Fitting a nanobody to a DUF3870 protein

The site on this DUF3870 domain-containing protein from Bacillales poses a mixed chemical problem. Its strands expose greasy valine, leucine and phenylalanine side chains among polar threonines, with aspartates nearby. A binder has to cover the greasy parts while compensating any polar groups it takes away from water.

The target sequence: MKTDDTILVTGFAQGPKGTTVYETYKTIGVVLVINTKTGVIEDAQFTVLTDLMDTYISSLVRGYDTKDGIAPLLEKVKKHCLVPSQGAVVQAIRSAWDRYQESRIKV

The starting nanobody, 116 residues long: EVQLVESGGGLVQPGRSLTLSCAASGFTSSNILMGWYRQAPGKQRELVAAILNRLIHYADSVKGRFTISRDNAKNSIYLQMNSLRPEDTALYYCAAEDLRTPEEYWGQGTQVTVSS

This is the structural model for those sequences.
């Protein structure tokens, strides 16, 4: 029986106090679909304030090859996503990545 | 109070089709990741399909045969299962996750049996 090549993981983080995201949502969530054979993030979606923000941030994340870890992706997000909720977006991605890493270690 | 109610399971012959439905109630947010999981006897539960707004994901074993869809007016998701195989036999669960509170919700499951 063939094992599925992708895993769906979720992550979340609280927005900084005093930001619109924090006052409205308290938490930013993310869904990542990661191909376990290639290490590529095939799809992503964020629970941010607008569809435009979600589409743009997801486009930065989709297609990223995680072979060098998640840090290069987080730096890319910091460079291109200049919004008050940037830290929460970055931490949500890291939260999902940590869950993915944990699932790979348990053999 | 959040509730998920599955329906549409049954006994079908290989190669035939079946549609599962999941009616959801009690959600107060639009950021709900929903999907279908299945568990065959003696096996671990596995993701079949998930949907959140623009994101749709399928397990490799069902791509091209199964289609997930959502009817926001009825607060329902569906799983169209075509070209069913004996290895699709399982208890199918509707599941939901509110990504803002990371709470998971599960239905009671509906049995799908594919057999001659």

All the complexes here were modeled, and the binding outcomes were predicted from them rather than measured. Numbering runs sequentially along each chain, not by an antibody scheme. Each variant was made from, and compared with, the best design so far, called the working design.

The first variant carried L99M in the nanobody's CDR3 loop, where Leu99 rested on target Thr10, Val31 and Thr47. Predicted binding strength was higher than for the starting design, and the mutation was kept. Met99 held those contacts and reached target Phe12 and Gly29, while binder Glu97 also met Phe12. The longer, flexible side chain probably followed the strand surface better.

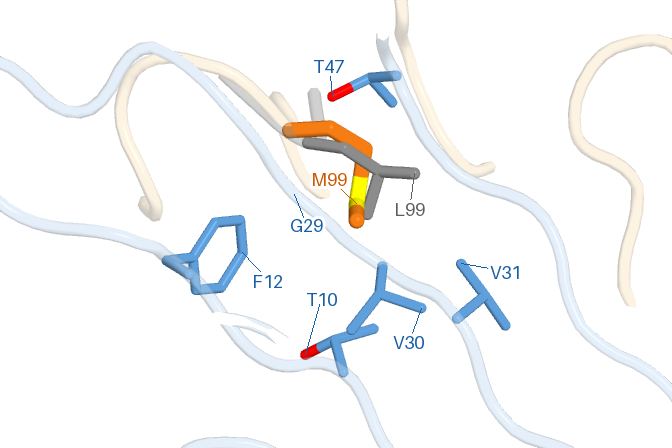
L99M beside target Thr10, Phe12, Gly29, Val31 and Thr47, with the old side chain gray, the new one orange and target residues blue. The close-ups each come from a single predicted structure, whose polar contacts are dashed; the text goes by what most predictions agree on, which may be fewer bonds.

M99Y put an aromatic ring in place of that methionine, which lay across target Thr10, Phe12, Gly29, Val31 and Thr47. According to the model, it likely diminished binding greatly, so Met99 stayed. No reliable pose emerged, but a broad, rigid ring may not have fit the space.

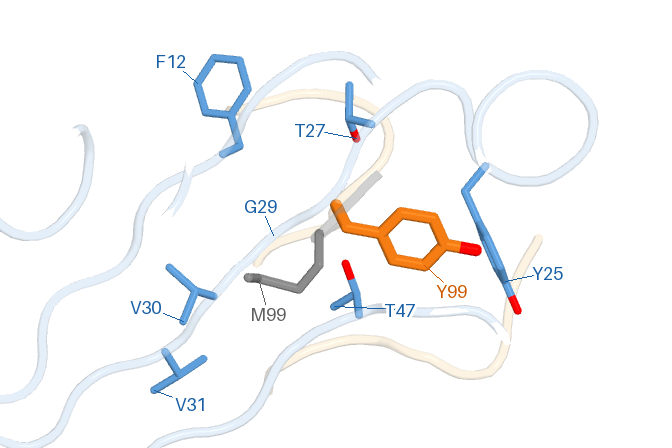
M99Y with target Phe12, Gly29, Val31 and Thr47.

In CDR2, R54L replaced an arginine that formed a salt bridge with target Asp54 and a backbone hydrogen bond to Gln45, while sitting near the target's like-charged Arg62. The mutation was a predicted loss for binding and was dropped. The modeled complex was too uncertain to read, though losing the salt bridge was a plausible cost.

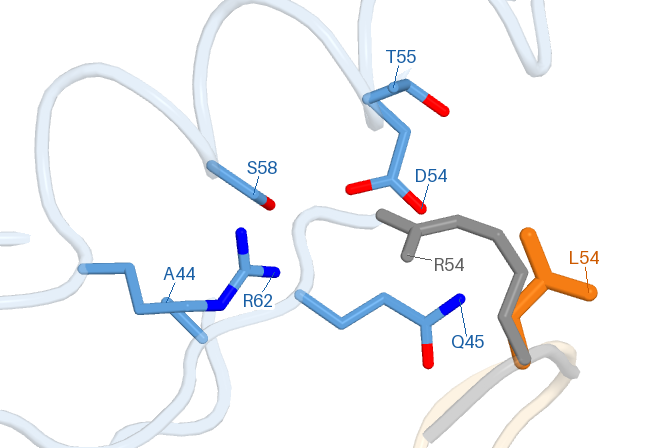
R54L with target Gln45, Asp54 and Arg62.

Next door, L55Y changed a leucine that nestled against target Val31, Asp43, Ala44 and Gln45 and made a backbone hydrogen bond to Gln45. With L55Y in place, computed binding fell sharply, and leucine was retained. The variant could not be placed with confidence. Tyrosine may have been too bulky for this spot.

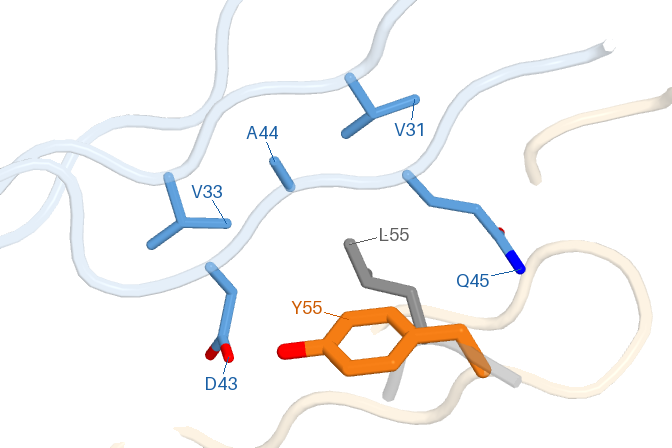
L55Y with target Val31, Asp43, Ala44 and Gln45.

L55I swapped the same leucine, between target Val31 and the Asp43 to Gln45 stretch, for its isomer. It made predicted binding weaker and was set aside. Again there was no dependable pose. Since the two side chains are equal in size, shape probably mattered: isoleucine branches closer to the backbone.

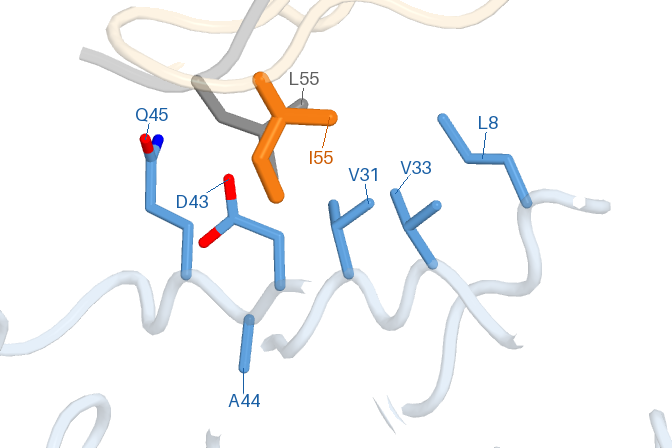
L55I with target Leu8, Val31, Val33 and Gln45.

R54S put a small polar residue where binder Arg54 paired with target Asp54. In simulations of the complex, this variant was predicted to bind less favorably than the working design, so arginine stayed. Ser54 hydrogen-bonded to target Gln45, but the salt bridge was gone, and binder Asn31 lost its contact with target Thr47. A neutral hydrogen bond apparently could not replace the charge pair.

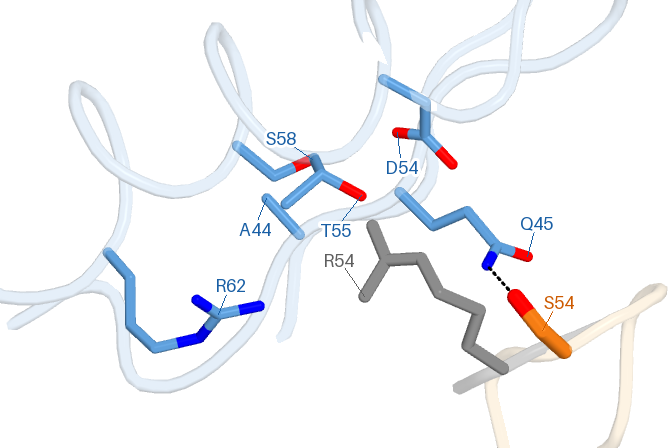
R54S with target Gln45, Asp54 and Ser58.

Back in CDR3, R100K altered an arginine that only grazed target Tyr25, Lys26 and Thr27. Predicted binding strength seemed about level with the working design, which was left unchanged. Lys100 made a backbone hydrogen bond to target Thr27, while binder His57 lost its bond to target Thr6. Either positive side chain seemed adequate at this lightly engaged position.

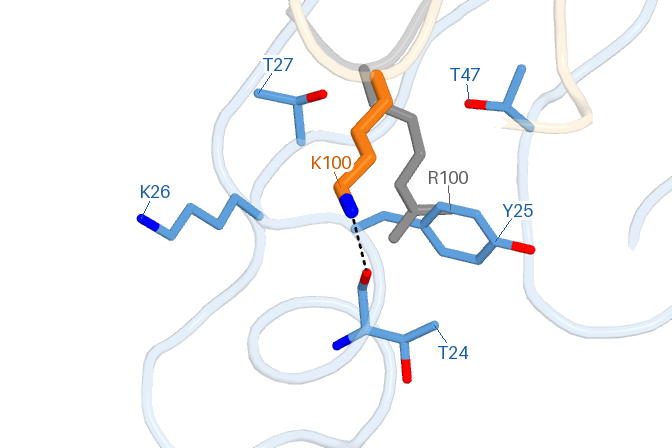
R100K with target Tyr25, Lys26 and Thr27.

N53K lengthened a CDR2 residue whose asparagine scarcely reached target Gln45. The model indicated that it likely enhanced binding, and it joined the working design. Lys53 lay against Gln45, although binder Leu52 lost its backbone hydrogen bond to that residue. Lysine's long hydrocarbon stem may have supplied packing that asparagine could not.

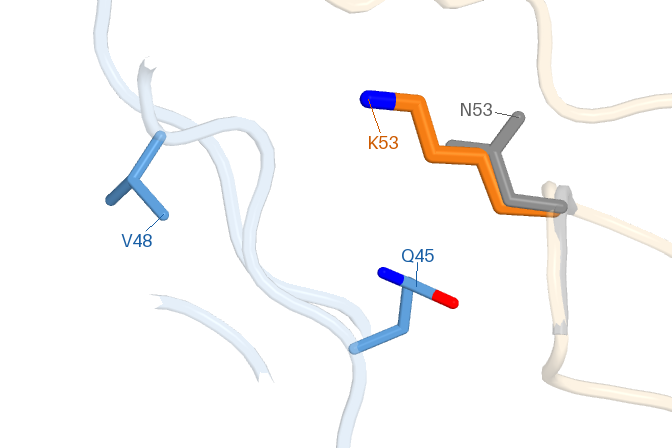
N53K with target Gln45 and Val48.

M99I introduced a shorter, branched side chain where binder Met99 now covered target Thr10, Phe12, Gly29, Val30, Val31 and Thr47. It was a loss for computed binding and was not kept. Ile99 retained all those partners except Phe12, which also slipped away from binder Glu97. As with the original leucine, falling short of that ring was the likely weakness.

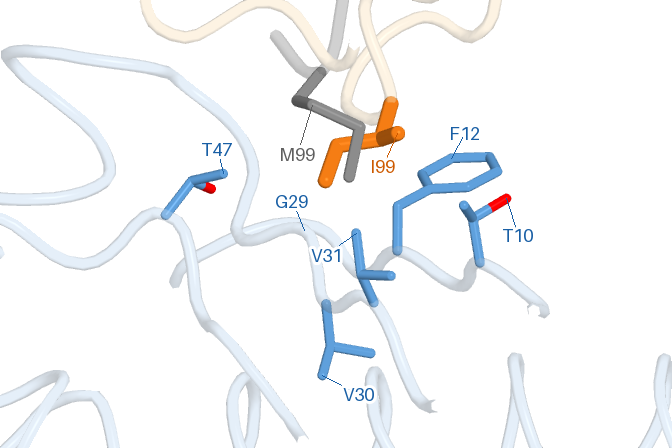
M99I with target Thr10, Phe12, Val31 and Thr47.

E97I removed a charge from CDR3, where Glu97 hydrogen-bonded to target Thr10 and pressed against both Thr10 and Phe12. With E97I in place, predicted binding rose, and the mutation was carried forward. Yet Ile97 only brushed Phe12, and binder Met99 lost touch with Thr10, so the contacts did not explain the gain. Perhaps stripping water from the glutamate had cost more than its hydrogen bond returned.

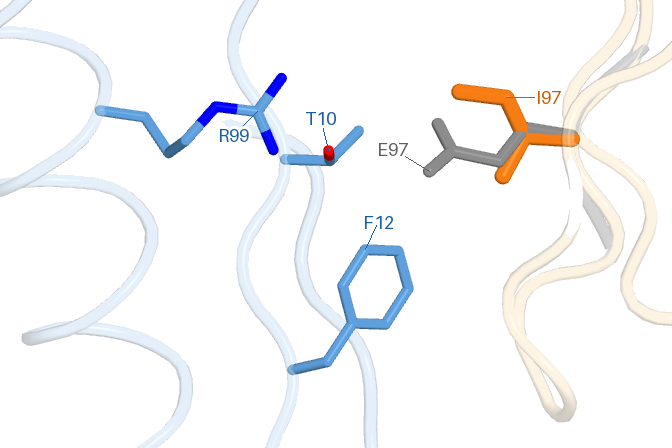
E97I with target Thr10, Phe12 and Arg99.

In CDR1, L33T placed a smaller, more polar residue where Leu33 leaned on target Val31. It made modeled binding far weaker, and leucine stayed. Thr33 had no stable contact with the target. Binder Leu55 also lost Val31, which Leu52 picked up, and binder Lys53 came off target Gln45. Leu33 may therefore have both covered Val31 and helped position CDR2.

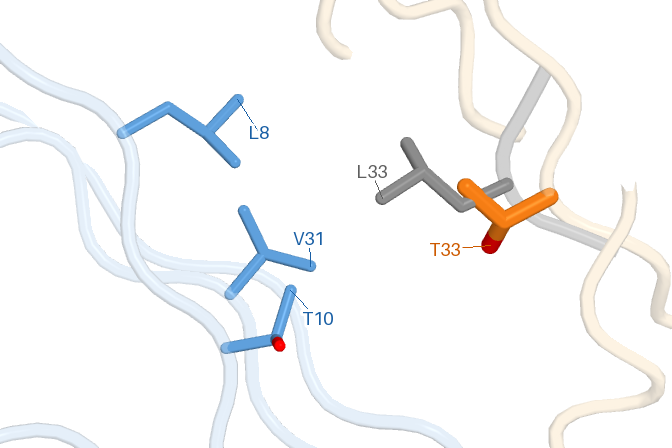
L33T with target Leu8, Thr10 and Val31.

H57Q exchanged a CDR2 histidine that sat against target Leu8 and Val33. The variant was predicted to bind less favorably than the working design and was dropped. Gln57 kept both contacts and added a hydrogen bond to target Thr6, while binder Arg54 replaced Lys53 in packing against target Gln45. The contacts gave no clear reason, though a flat ring may have suited the greasy patch better than a flexible amide.

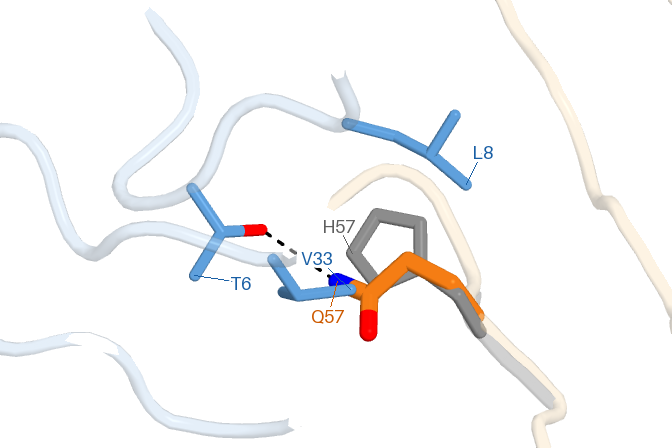
H57Q with target Thr6, Leu8 and Val33.

R54Y revisited binder Arg54, which by now formed salt bridges with target Asp43 and Asp54 and hydrogen bonds with Ala44, Gln45 and Ser58. Predicted binding strength was lower than for the working design, so arginine remained. Tyr54 rested on Gln45 and kept the backbone bond to it, but lost the other interactions. Together with leucine and serine, it suggested that this acidic patch preferred a positive charge.

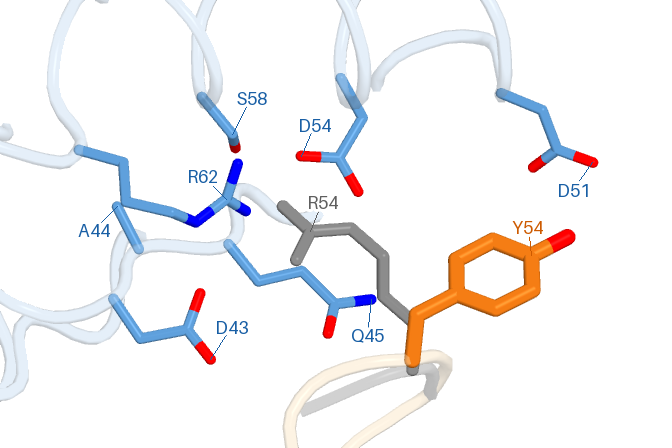
R54Y with target Asp43, Gln45, Asp54 and Ser58.

K53L put a nonpolar side chain where binder Lys53 lay against target Gln45. By the model's account, it likely had little effect on binding, and lysine was retained. Leu53 made the same contact, suggesting that lysine's advantage over asparagine came from packing rather than charge.

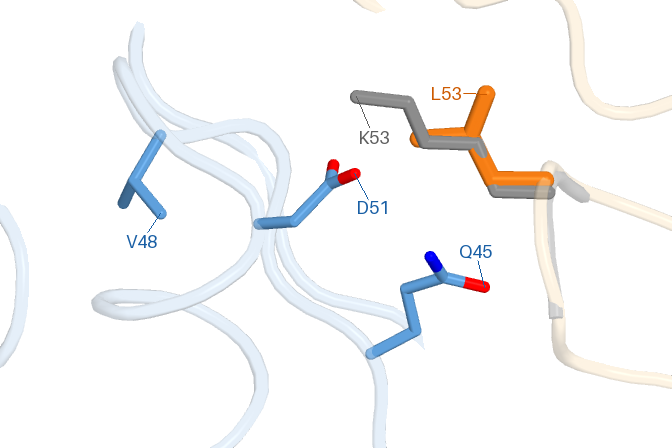
K53L with target Gln45, Val48 and Asp51.

P102F replaced a CDR3 proline that touched target Phe12. It was a predicted loss for binding, so proline stayed. Phe102 contacted target Gly11 and Phe12, but binder Met99 traded Phe12 for Thr10, and binder Arg100 lost a backbone hydrogen bond to target Thr27. The larger ring may have displaced its neighbors, or the loop may have missed proline's rigidity.

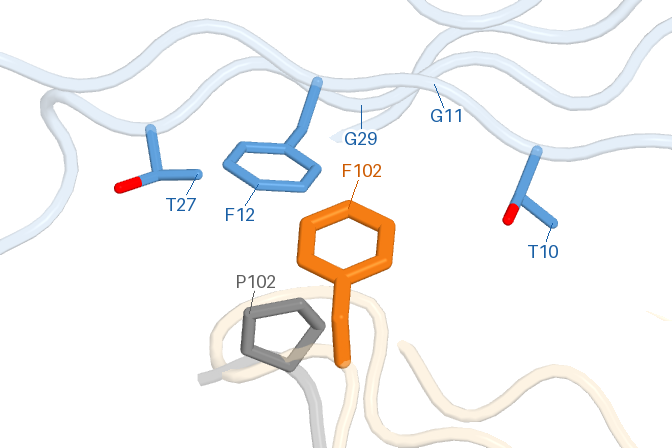
P102F with target Gly11, Phe12 and Thr27.

L55Y was tried again on the updated working design, where Leu55 still met target Val31, Asp43, Ala44 and Gln45. With tyrosine in place, expected binding fell steeply, and the mutation was discarded. Once more no trustworthy pose emerged, suggesting that the intervening mutations had made no room for the ring.

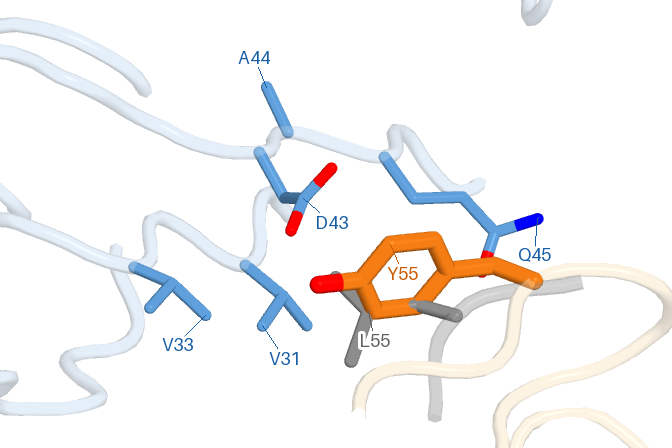
L55Y in the updated design, with target Val31, Asp43, Ala44 and Gln45.

The best design overall carried N53K/E97I/L99M. It was predicted to bind far better than the start, with moderate confidence in its modeled interface.

Its sequence: EVQLVESGGGLVQPGRSLTLSCAASGFTSSNILMGWYRQAPGKQRELVAAILKRLIHYADSVKGRFTISRDNAKNSIYLQMNSLRPEDTALYYCAAIDMRTPEEYWGQGTQVTVSS

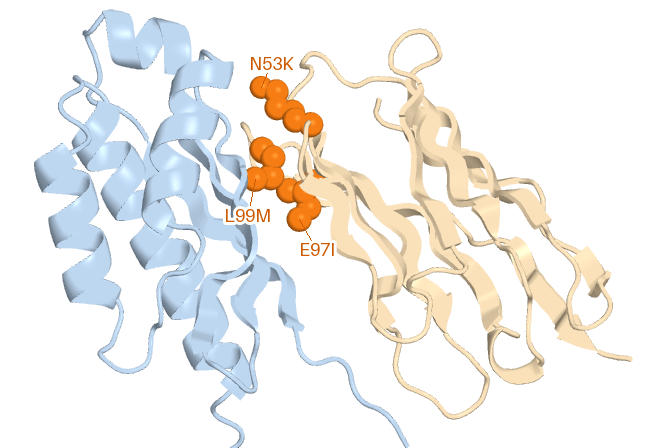
The whole final complex, with the target pale blue, the binder pale orange and the side chains changed by N53K/E97I/L99M as orange spheres.

For this target, the predictions favored closely fitted nonpolar side chains over the strands: binder Leu33 and Leu55 on target Val31, and a flexible Met99 reaching target Phe12 alongside a compact Pro102. They also favored binder His57 over target Leu8 and Val33, and a positive Arg54 facing target Asp43 and Asp54. Binder position 53 did best with a side chain able to lie against target Gln45, charged or not, while position 97 preferred isoleucine to glutamate and position 100 accepted arginine or lysine.

The predictions argued against large aromatic rings at binder positions 55, 99 and 102, branching next to the backbone at 33, 55 and 99, and removing the charge at 54. An added hydrogen bond was no guarantee of better predicted binding.